A phenylalanine on an exposed helix marked the middle of the binding site, with a valine and an isoleucine beside it and charged side chains around them. The helix belonged to the target, a RelE/StbE family mRNA interferase toxin from a type II toxin-antitoxin system of the Parcubacteria group.

Target sequence: MPNKVTRIKYSPQFLRSVKKLPHHIQTKLEVREFIFKDDAFDARLDTHKLHGKDRDAWAYSIDHSYRVKFLFSDDGSVLYIKAGTHDEAY

The starting design was an 89-residue minibinder that laid two helices against this site.

Starting sequence: NKIEDSEFKVEAIQALIDYAARRGKGALEKITRLLELVFGQDKELDEEIKKLLEKIKDILENTGDVKLFIKELKKLLKVQKKILKKLKQ

Backbone model:
């Protein structure tokens, strides 16, 4: 099996950030999360590890402008931290 | 914006085809829900797309025939690609 994600936890910061997203981006996020749960490293997501102050965090693309920042947990779950543009997420 | 939305729909349909091929019958309800999400916000839905979505839902509700479901998803993909091509002209 690809890198299947068994559970996603949503931080309060993430939930607040999603409410600020344009509606069409929220729809794209639903589809991208579906892809992510099936394979965290699906090529369509451009999943990558962050560096510097966020070096334990990862990101995947919602589209060319928007990202989800997240952490991998030891139990195979994922914690979503924030959604936003490149500047807002990093 | 309309081009980007259409490109996203093409990508979404392709991802759903891939998922159905891997997961089989257990996947069909989730796929149908995601198709309704992706296309349900369009005020003016293409008639061919609308008919295909109705047929896809009918397959789920009546038979759950995975091969036929995937066949109709591929037709949906083809029509959406045609729509995208027209938008880029």
């Amino acid at each position: 099996m690809p890198n299947k994600v068994t559970r996603i936890k949503y931080s309060p910061q993430f939930l607040r950030s999603v409410k600020k997203l344009p509606h069409h981006i929220q729809t794209k996020l639903e589809v991208r999360e579906f892809i992510f749960k099936d394979d965290a490293f699906d090529a369509r997501l451009d999943t990558h590890k962050l560096h510097g102050k966020d070096r334990d965090a990862w990101a995947y693309s919602i589209d060319h402008s928007y990202r989800v920042k997240f952490l991998f947990s030891d139990d195979g779950s994922v914690l979503y931290i924030k959604a936003g543009t490149h500047d807002e997420a990093y | 914006n309309k081009i980007e939305d259409s490109e996203f729909k093409v990508e979404a349909i392709q991802a759903l085809i891939d998922y159905a091929a891997r997961r089989g019958k257990g996947a069909l309800e989730k796929i149908t829900r995601l198709l309704e999400l992706v296309f349900g916000q369009d005020k003016e839905l293409d008639e061919e797309i609308k008919k295909l979505l109705e047929k896809i839902k009918d397959i789920l509700e009546n038979t759950g025939d995975v091969k036929l479901f995937i066949k109709e998803l591929k037709k949906l993909l083809k029509v959406q690609k045609k729509i995208l091509k027209k938008l880029k002209q």

Every structure and binding outcome described here came from computational prediction, and none was measured. Each step made one or more replacements in the template, meaning the best design up to that point.

## Step 1: Lys30 to Pro

Lys30, in the binder's second helix, rested against target Phe34 and lay near the like charge of target Lys37. With proline in its place, the design was predicted to bind better and became the template.

Pro30 only grazed Phe34, while binder Leu34 gained a contact with target Glu30. The benefit may have come from removing the repulsion between two lysines, or from a small shift in how the helix sat.

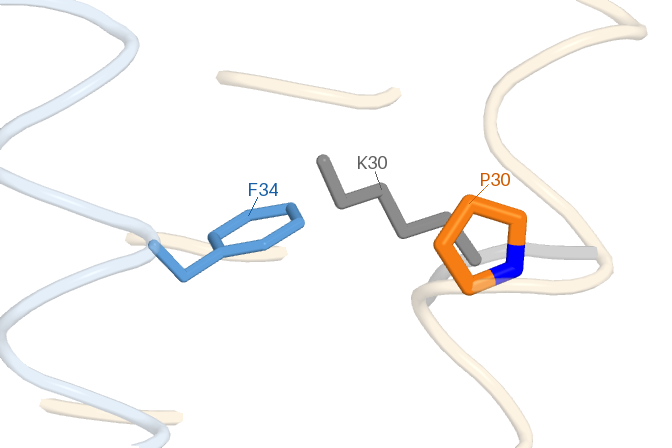
Binder Lys30 to Pro beside target Phe34, with the old side chain in gray, the new one in orange and the target in blue. Each close-up shows one of several predicted models, with close polar atoms joined by dashes; only those that persist from model to model count as bonds in the text.

## Step 2: Glu11 to Trp and Asp18 to Glu

Both replacements lay in the binder's first helix. Glu11 formed a salt bridge with target Arg32 and leaned on target Arg44, which Asp18 only brushed in this template. Predicted affinity fell, and the pair was dropped.

The model could not place the variant reliably, so its contacts were unknown. Exchanging a paired carboxylate for a bulky ring was a plausible cost, although the two replacements were not separated.

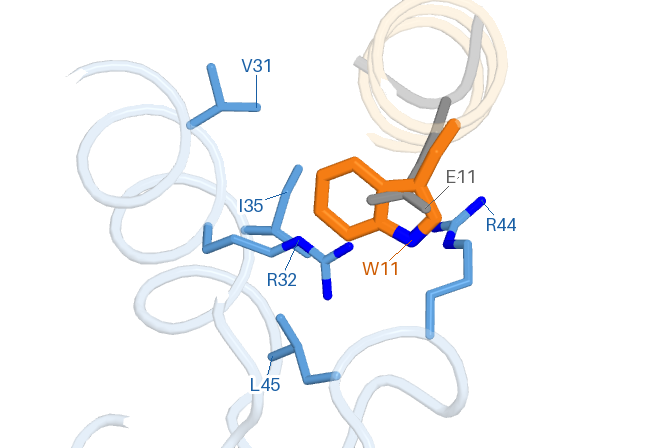
Binder Glu11 to Trp among target Val31, Arg32, Ile35, Arg44 and Leu45.

## Step 3: Asp18 to Gly and Tyr19 to Arg

Binder Asp18 lay just within reach of target Arg44, and its neighbor Tyr19 lay across target Phe34 and Asp38. By the model, the variant with glycine and arginine here was far less likely to bind, so the template stood.

No dependable arrangement of the complex emerged. Glycine tends to destabilize helices, and arginine brought a charge to the edge of a hydrophobic patch, so either could have contributed.

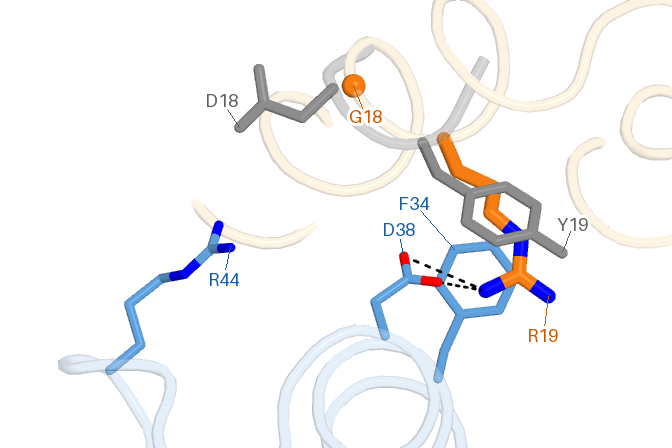
Binder Asp18 to Gly and Tyr19 to Arg, with target Phe34, Asp38 and Arg44.

## Step 4: Ala12 to Thr

The methyl group of Ala12, in the binder's first helix, touched target Val31. Threonine at this position was expected to enhance affinity, and it joined Pro30 in the template.

Thr12 kept the same partner, but contacts shifted elsewhere. Binder Ala15 met target Arg44, Pro30 settled onto target Phe34, and Leu34 traded target Glu30 for Val31, while binder Arg23 lost its packing against target Lys4. The larger, branched side chain probably adjusted the fit of both helices over the hydrophobic patch.

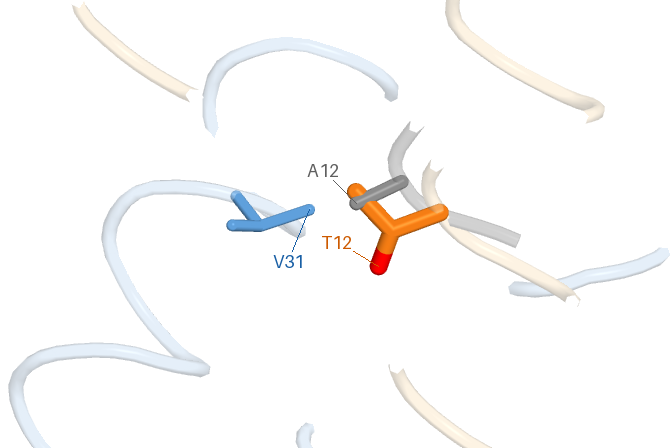
Binder Ala12 to Thr beside target Val31.

## Step 5: Tyr19 to Lys and Arg22 to Glu

Binder Tyr19 covered target Phe34 and Asp38, and Arg22, one helical turn later, formed a salt bridge with that aspartate. The double replacement was predicted to bind worse and was set aside.

Lys19 retained both contacts and added salt bridges to target Asp38 and Asp42, but Glu22 placed a negative charge beside Asp38. Among other shifts, binder Glu11 stopped packing against target Arg44. The new ion pairs apparently did not make up for what was lost.

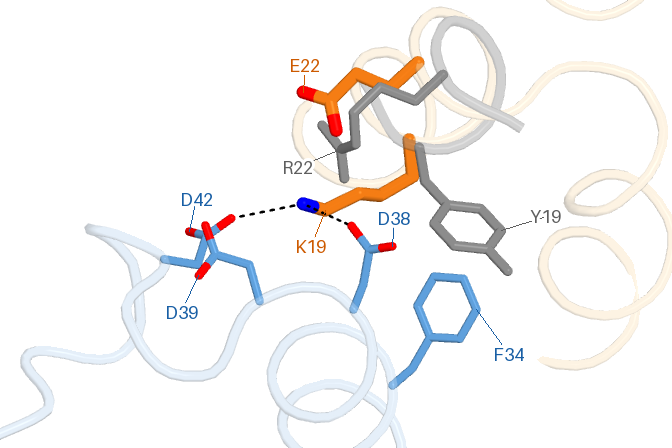
Binder Tyr19 to Lys and Arg22 to Glu, with target Phe34, Asp38, Asp39 and Asp42.

## Step 6: Arg22 to Glu

This time binder Arg22, the partner of target Asp38, was replaced alone. Predicted affinity again fell, and arginine stayed.

Glu22 faced Asp38 with no other change in contacts. Turning an attraction into a repulsion was the likely cause, and it could also have accounted for the preceding result.

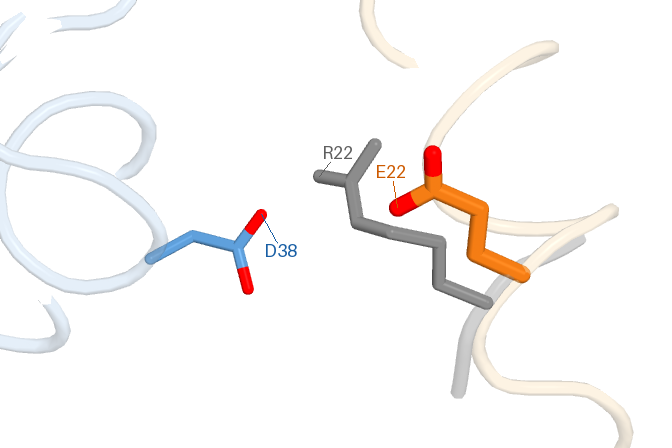
Binder Arg22 to Glu opposite target Asp38.

## Step 7: Leu37 to His

In the binder's second helix, Leu37 lay against target Thr27 and Glu30. Histidine made the design less likely to bind, by the model, and was not kept.

His37 touched the same residues and added a hydrogen bond to Glu30, while binder Ala15 lost contact with target Arg44. A polar ring must shed water to enter an interface, and the new bond may not have repaid that cost.

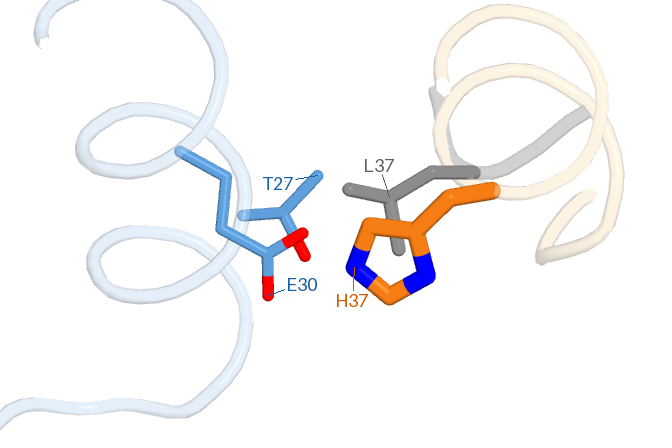
Binder Leu37 to His beside target Thr27 and Glu30.

## Step 8: Ala15 to Thr and Tyr19 to Leu

Binder Ala15 fitted against target Ile35 and Arg44, a turn away from where Tyr19 met target Phe34 and Asp38. Together, the replacements were expected to reduce affinity greatly, and neither was carried forward.

Both new side chains kept the old partners, and Thr15 added a hydrogen bond to Arg44, so the contacts did not explain the result. Crowding at position 15 and a poor match of shape at 19 were both possible.

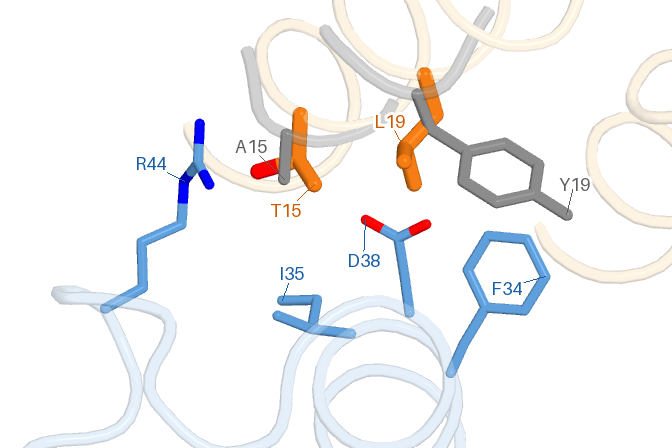
Binder Ala15 to Thr and Tyr19 to Leu, with target Phe34, Ile35, Asp38 and Arg44.

## Step 9: Asp18 to Asn

In the current template, binder Asp18 formed a salt bridge with target Arg44. The asparagine variant was predicted to bind worse, leaving the template unchanged.

Asn18 scarcely reached Arg44, and binder Ala15 also lost its contact with that arginine. Because asparagine is nearly the size of aspartate, the comparison suggested that the negative charge mattered.

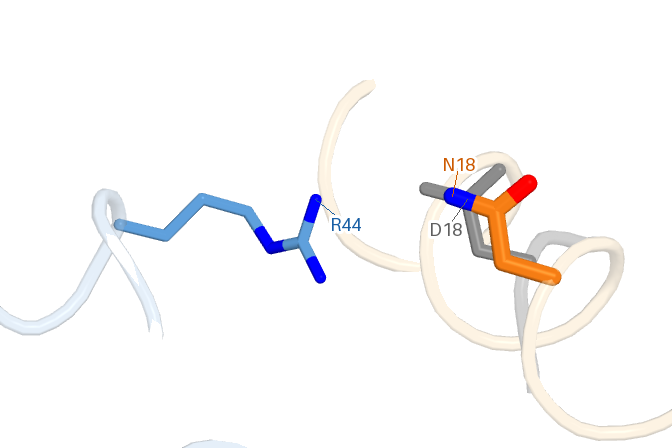
Binder Asp18 to Asn near target Arg44.

## Step 10: Glu11 to Gly and Arg22 to Asn

Binder Glu11 paired with target Arg32 and touched Arg44, while binder Arg22 paired with target Asp38. When both were replaced, predicted affinity fell, and the variant was discarded.

Gly11 made only a glancing contact with Arg44, and Asn22 found no lasting partner. The missing salt bridges offered a likely explanation, though the share of each was unknown.

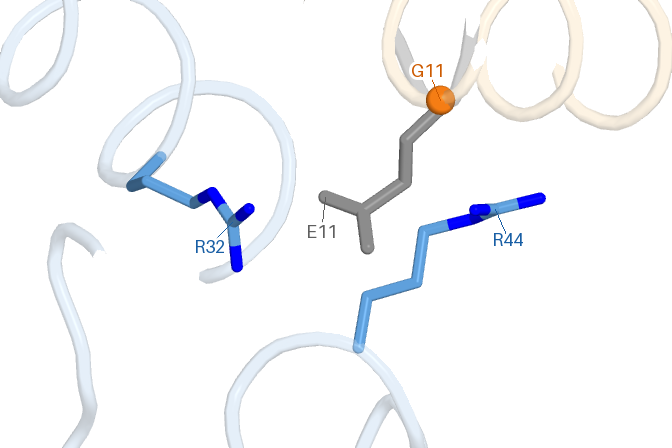
Binder Glu11 to Gly, with target Arg32 and Arg44.

## Step 11: Asp5 to Leu and Glu11 to Ile

Near the start of the binder's first helix, Asp5 lightly touched target Lys28, whereas Glu11 engaged target Arg32 and Arg44. With two hydrophobic residues in their place, the design was predicted to bind far worse. Both acids were retained.

Leu5 made no consistent contact, and Ile11 merely skimmed the arginines. Since Asp5 had touched so little, the lost salt bridge at position 11 seemed the likelier cause.

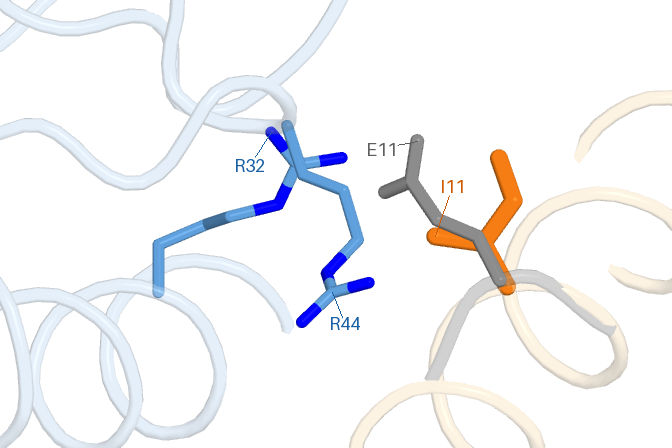
Binder Glu11 to Ile, with target Arg32 and Arg44.

## Step 12: Phe8 to Trp and Leu34 to Trp

One residue on each binder helix was enlarged. Phe8 had rested on target Lys28 and Val31, and Leu34 on target Val31 and Phe34. Predicted affinity fell steeply, and the template stayed as it was.

Both tryptophans kept those partners. Trp8 also reached target Arg32 and Asp63 and hydrogen-bonded to the backbone of Ile62. Binder Glu4 and Asp5 engaged target His64 and Lys28, respectively, but binder Thr12 lost Val31. The large rings may have gained peripheral contacts at the expense of a close central fit.

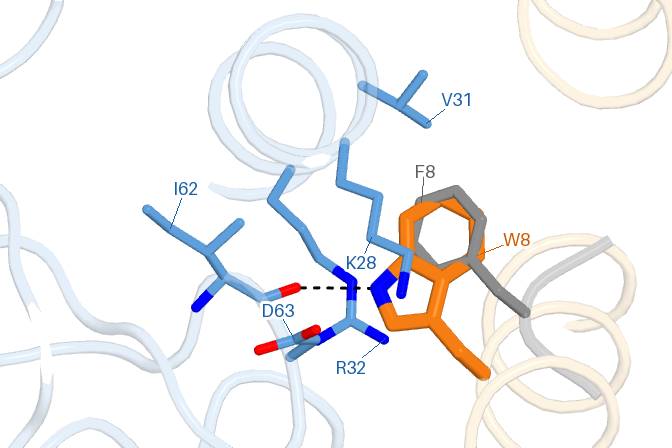
Binder Phe8 to Trp among target Lys28, Val31, Arg32, Ile62 and Asp63.

## Step 13: Glu11 to Tyr

Binder Glu11, with its salt bridge to target Arg32 and its contact with Arg44, was now replaced on its own. The model made the tyrosine variant much less likely to bind, and glutamate remained.

Tyr11 lost Arg32 and hardly met Arg44. Together with the earlier variants at this position, this pointed to a need for an acid beside the two arginines.

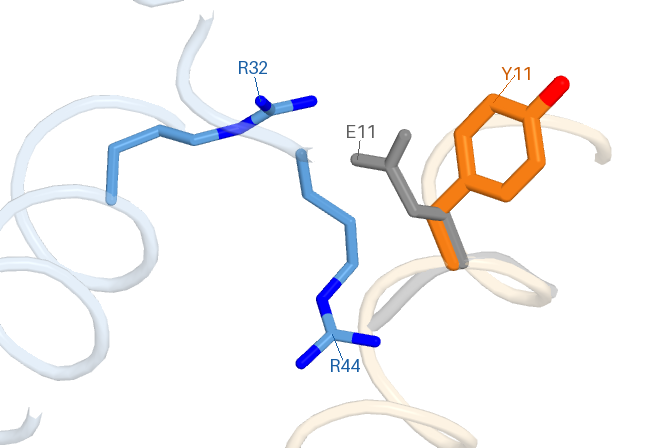
Binder Glu11 to Tyr, with target Arg32 and Arg44.

## Step 14: Ala15 to Ser

This replacement added a hydroxyl group where binder Ala15 met target Ile35 and Arg44. It was expected to reduce affinity and was not adopted.

Ser15 preserved both contacts and hydrogen-bonded to Arg44, as Thr15 had, so no lost contact explained the outcome. A hydroxyl may have been unwelcome beside Ile35, and both residues favor a helix less than alanine does.

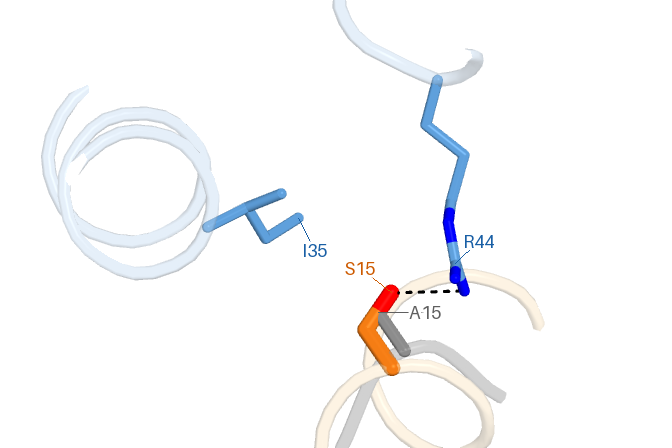
Binder Ala15 to Ser beside target Ile35 and Arg44.

## Step 15: Asp18 to Glu and Tyr19 to Ile

Binder Asp18 held its salt bridge to target Arg44, and Tyr19 lay on target Phe34 and Asp38. With glutamate and isoleucine in their places, predicted affinity rose sharply, and both entered the template.

Glu18 kept the salt bridge despite approaching the like charge of target Asp42. Ile19 kept the tyrosine's partners and added target Ile35. On the second helix, binder Ile31 gained target Phe34, and Leu34 regained target Glu30. A compact, beta-branched side chain may have let the helices sit closer while the longer acid still reached Arg44, but neither replacement was tested alone.

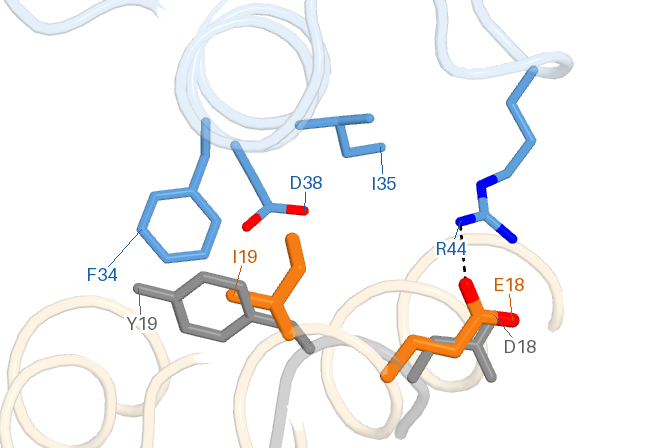
Binder Asp18 to Glu and Tyr19 to Ile, with target Phe34, Ile35, Asp38 and Arg44.

## Step 16: Gln14 to Glu and Ile19 to Tyr

Binder Gln14 had no regular partner on the target, whereas Ile19 touched target Phe34, Ile35 and Asp38. Adding the acid and restoring the tyrosine gave a design predicted to bind much worse, which was not retained.

Its position on the target was too uncertain for contacts to be read. The result was consistent with an important role for Ile19, although an effect of Glu14 could not be excluded.

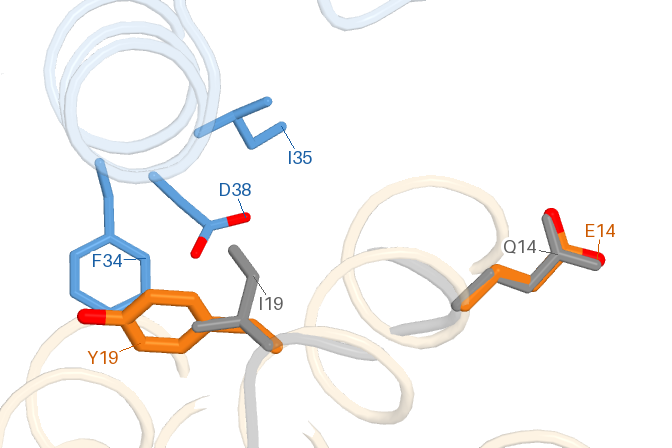
Binder Gln14 to Glu and Ile19 to Tyr, laid onto the template's pose, with target Phe34, Ile35 and Asp38.

## The resulting design

The best design was that of step 15, which differed from the start by Ala12 to Thr, Asp18 to Glu, Tyr19 to Ile and Lys30 to Pro. It was predicted to bind far better than the starting design, and its interface was modelled with confidence.

Final sequence: NKIEDSEFKVETIQALIEIAARRGKGALEPITRLLELVFGQDKELDEEIKKLLEKIKDILENTGDVKLFIKELKKLLKVQKKILKKLKQ

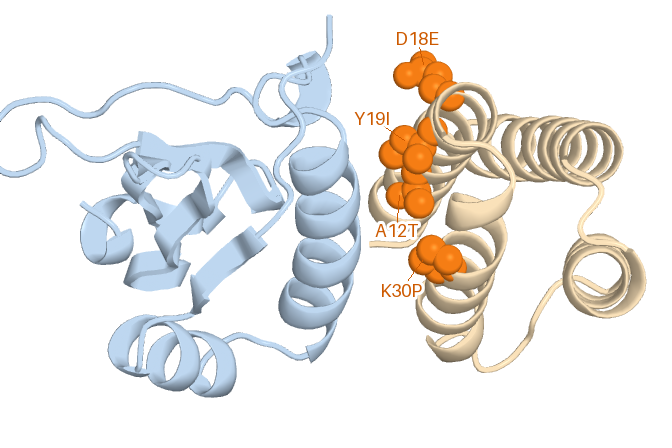
The final complex, with the target in pale blue, the binder in pale orange and the side chains that differ from the start as orange spheres.

The predictions favored a close, largely hydrophobic fit over target Val31, Phe34 and Ile35. The binder's first helix supplied Phe8, Thr12, a small nonpolar Ala15, Leu16 and a branched Ile19. Its second supplied Pro30, Ile31 and Leu34, with Leu37 extending the packing to target Thr27 and Glu30, and Gln41 hydrogen-bonding to Thr27.

Around this center, they favored complementary charges: an acid at binder position 11 for target Arg32, another at 18 for target Arg44, and arginines at 22 and 23 for target Asp38. They disfavored removing or reversing the charges at 11, 18 and 22, placing polar groups at 15 or 37, and putting tryptophans at 8 and 34 together. Extra hydrogen bonds and a wider footprint did not in themselves raise predicted affinity, which was highest when compact central packing accompanied intact salt bridges at the rim.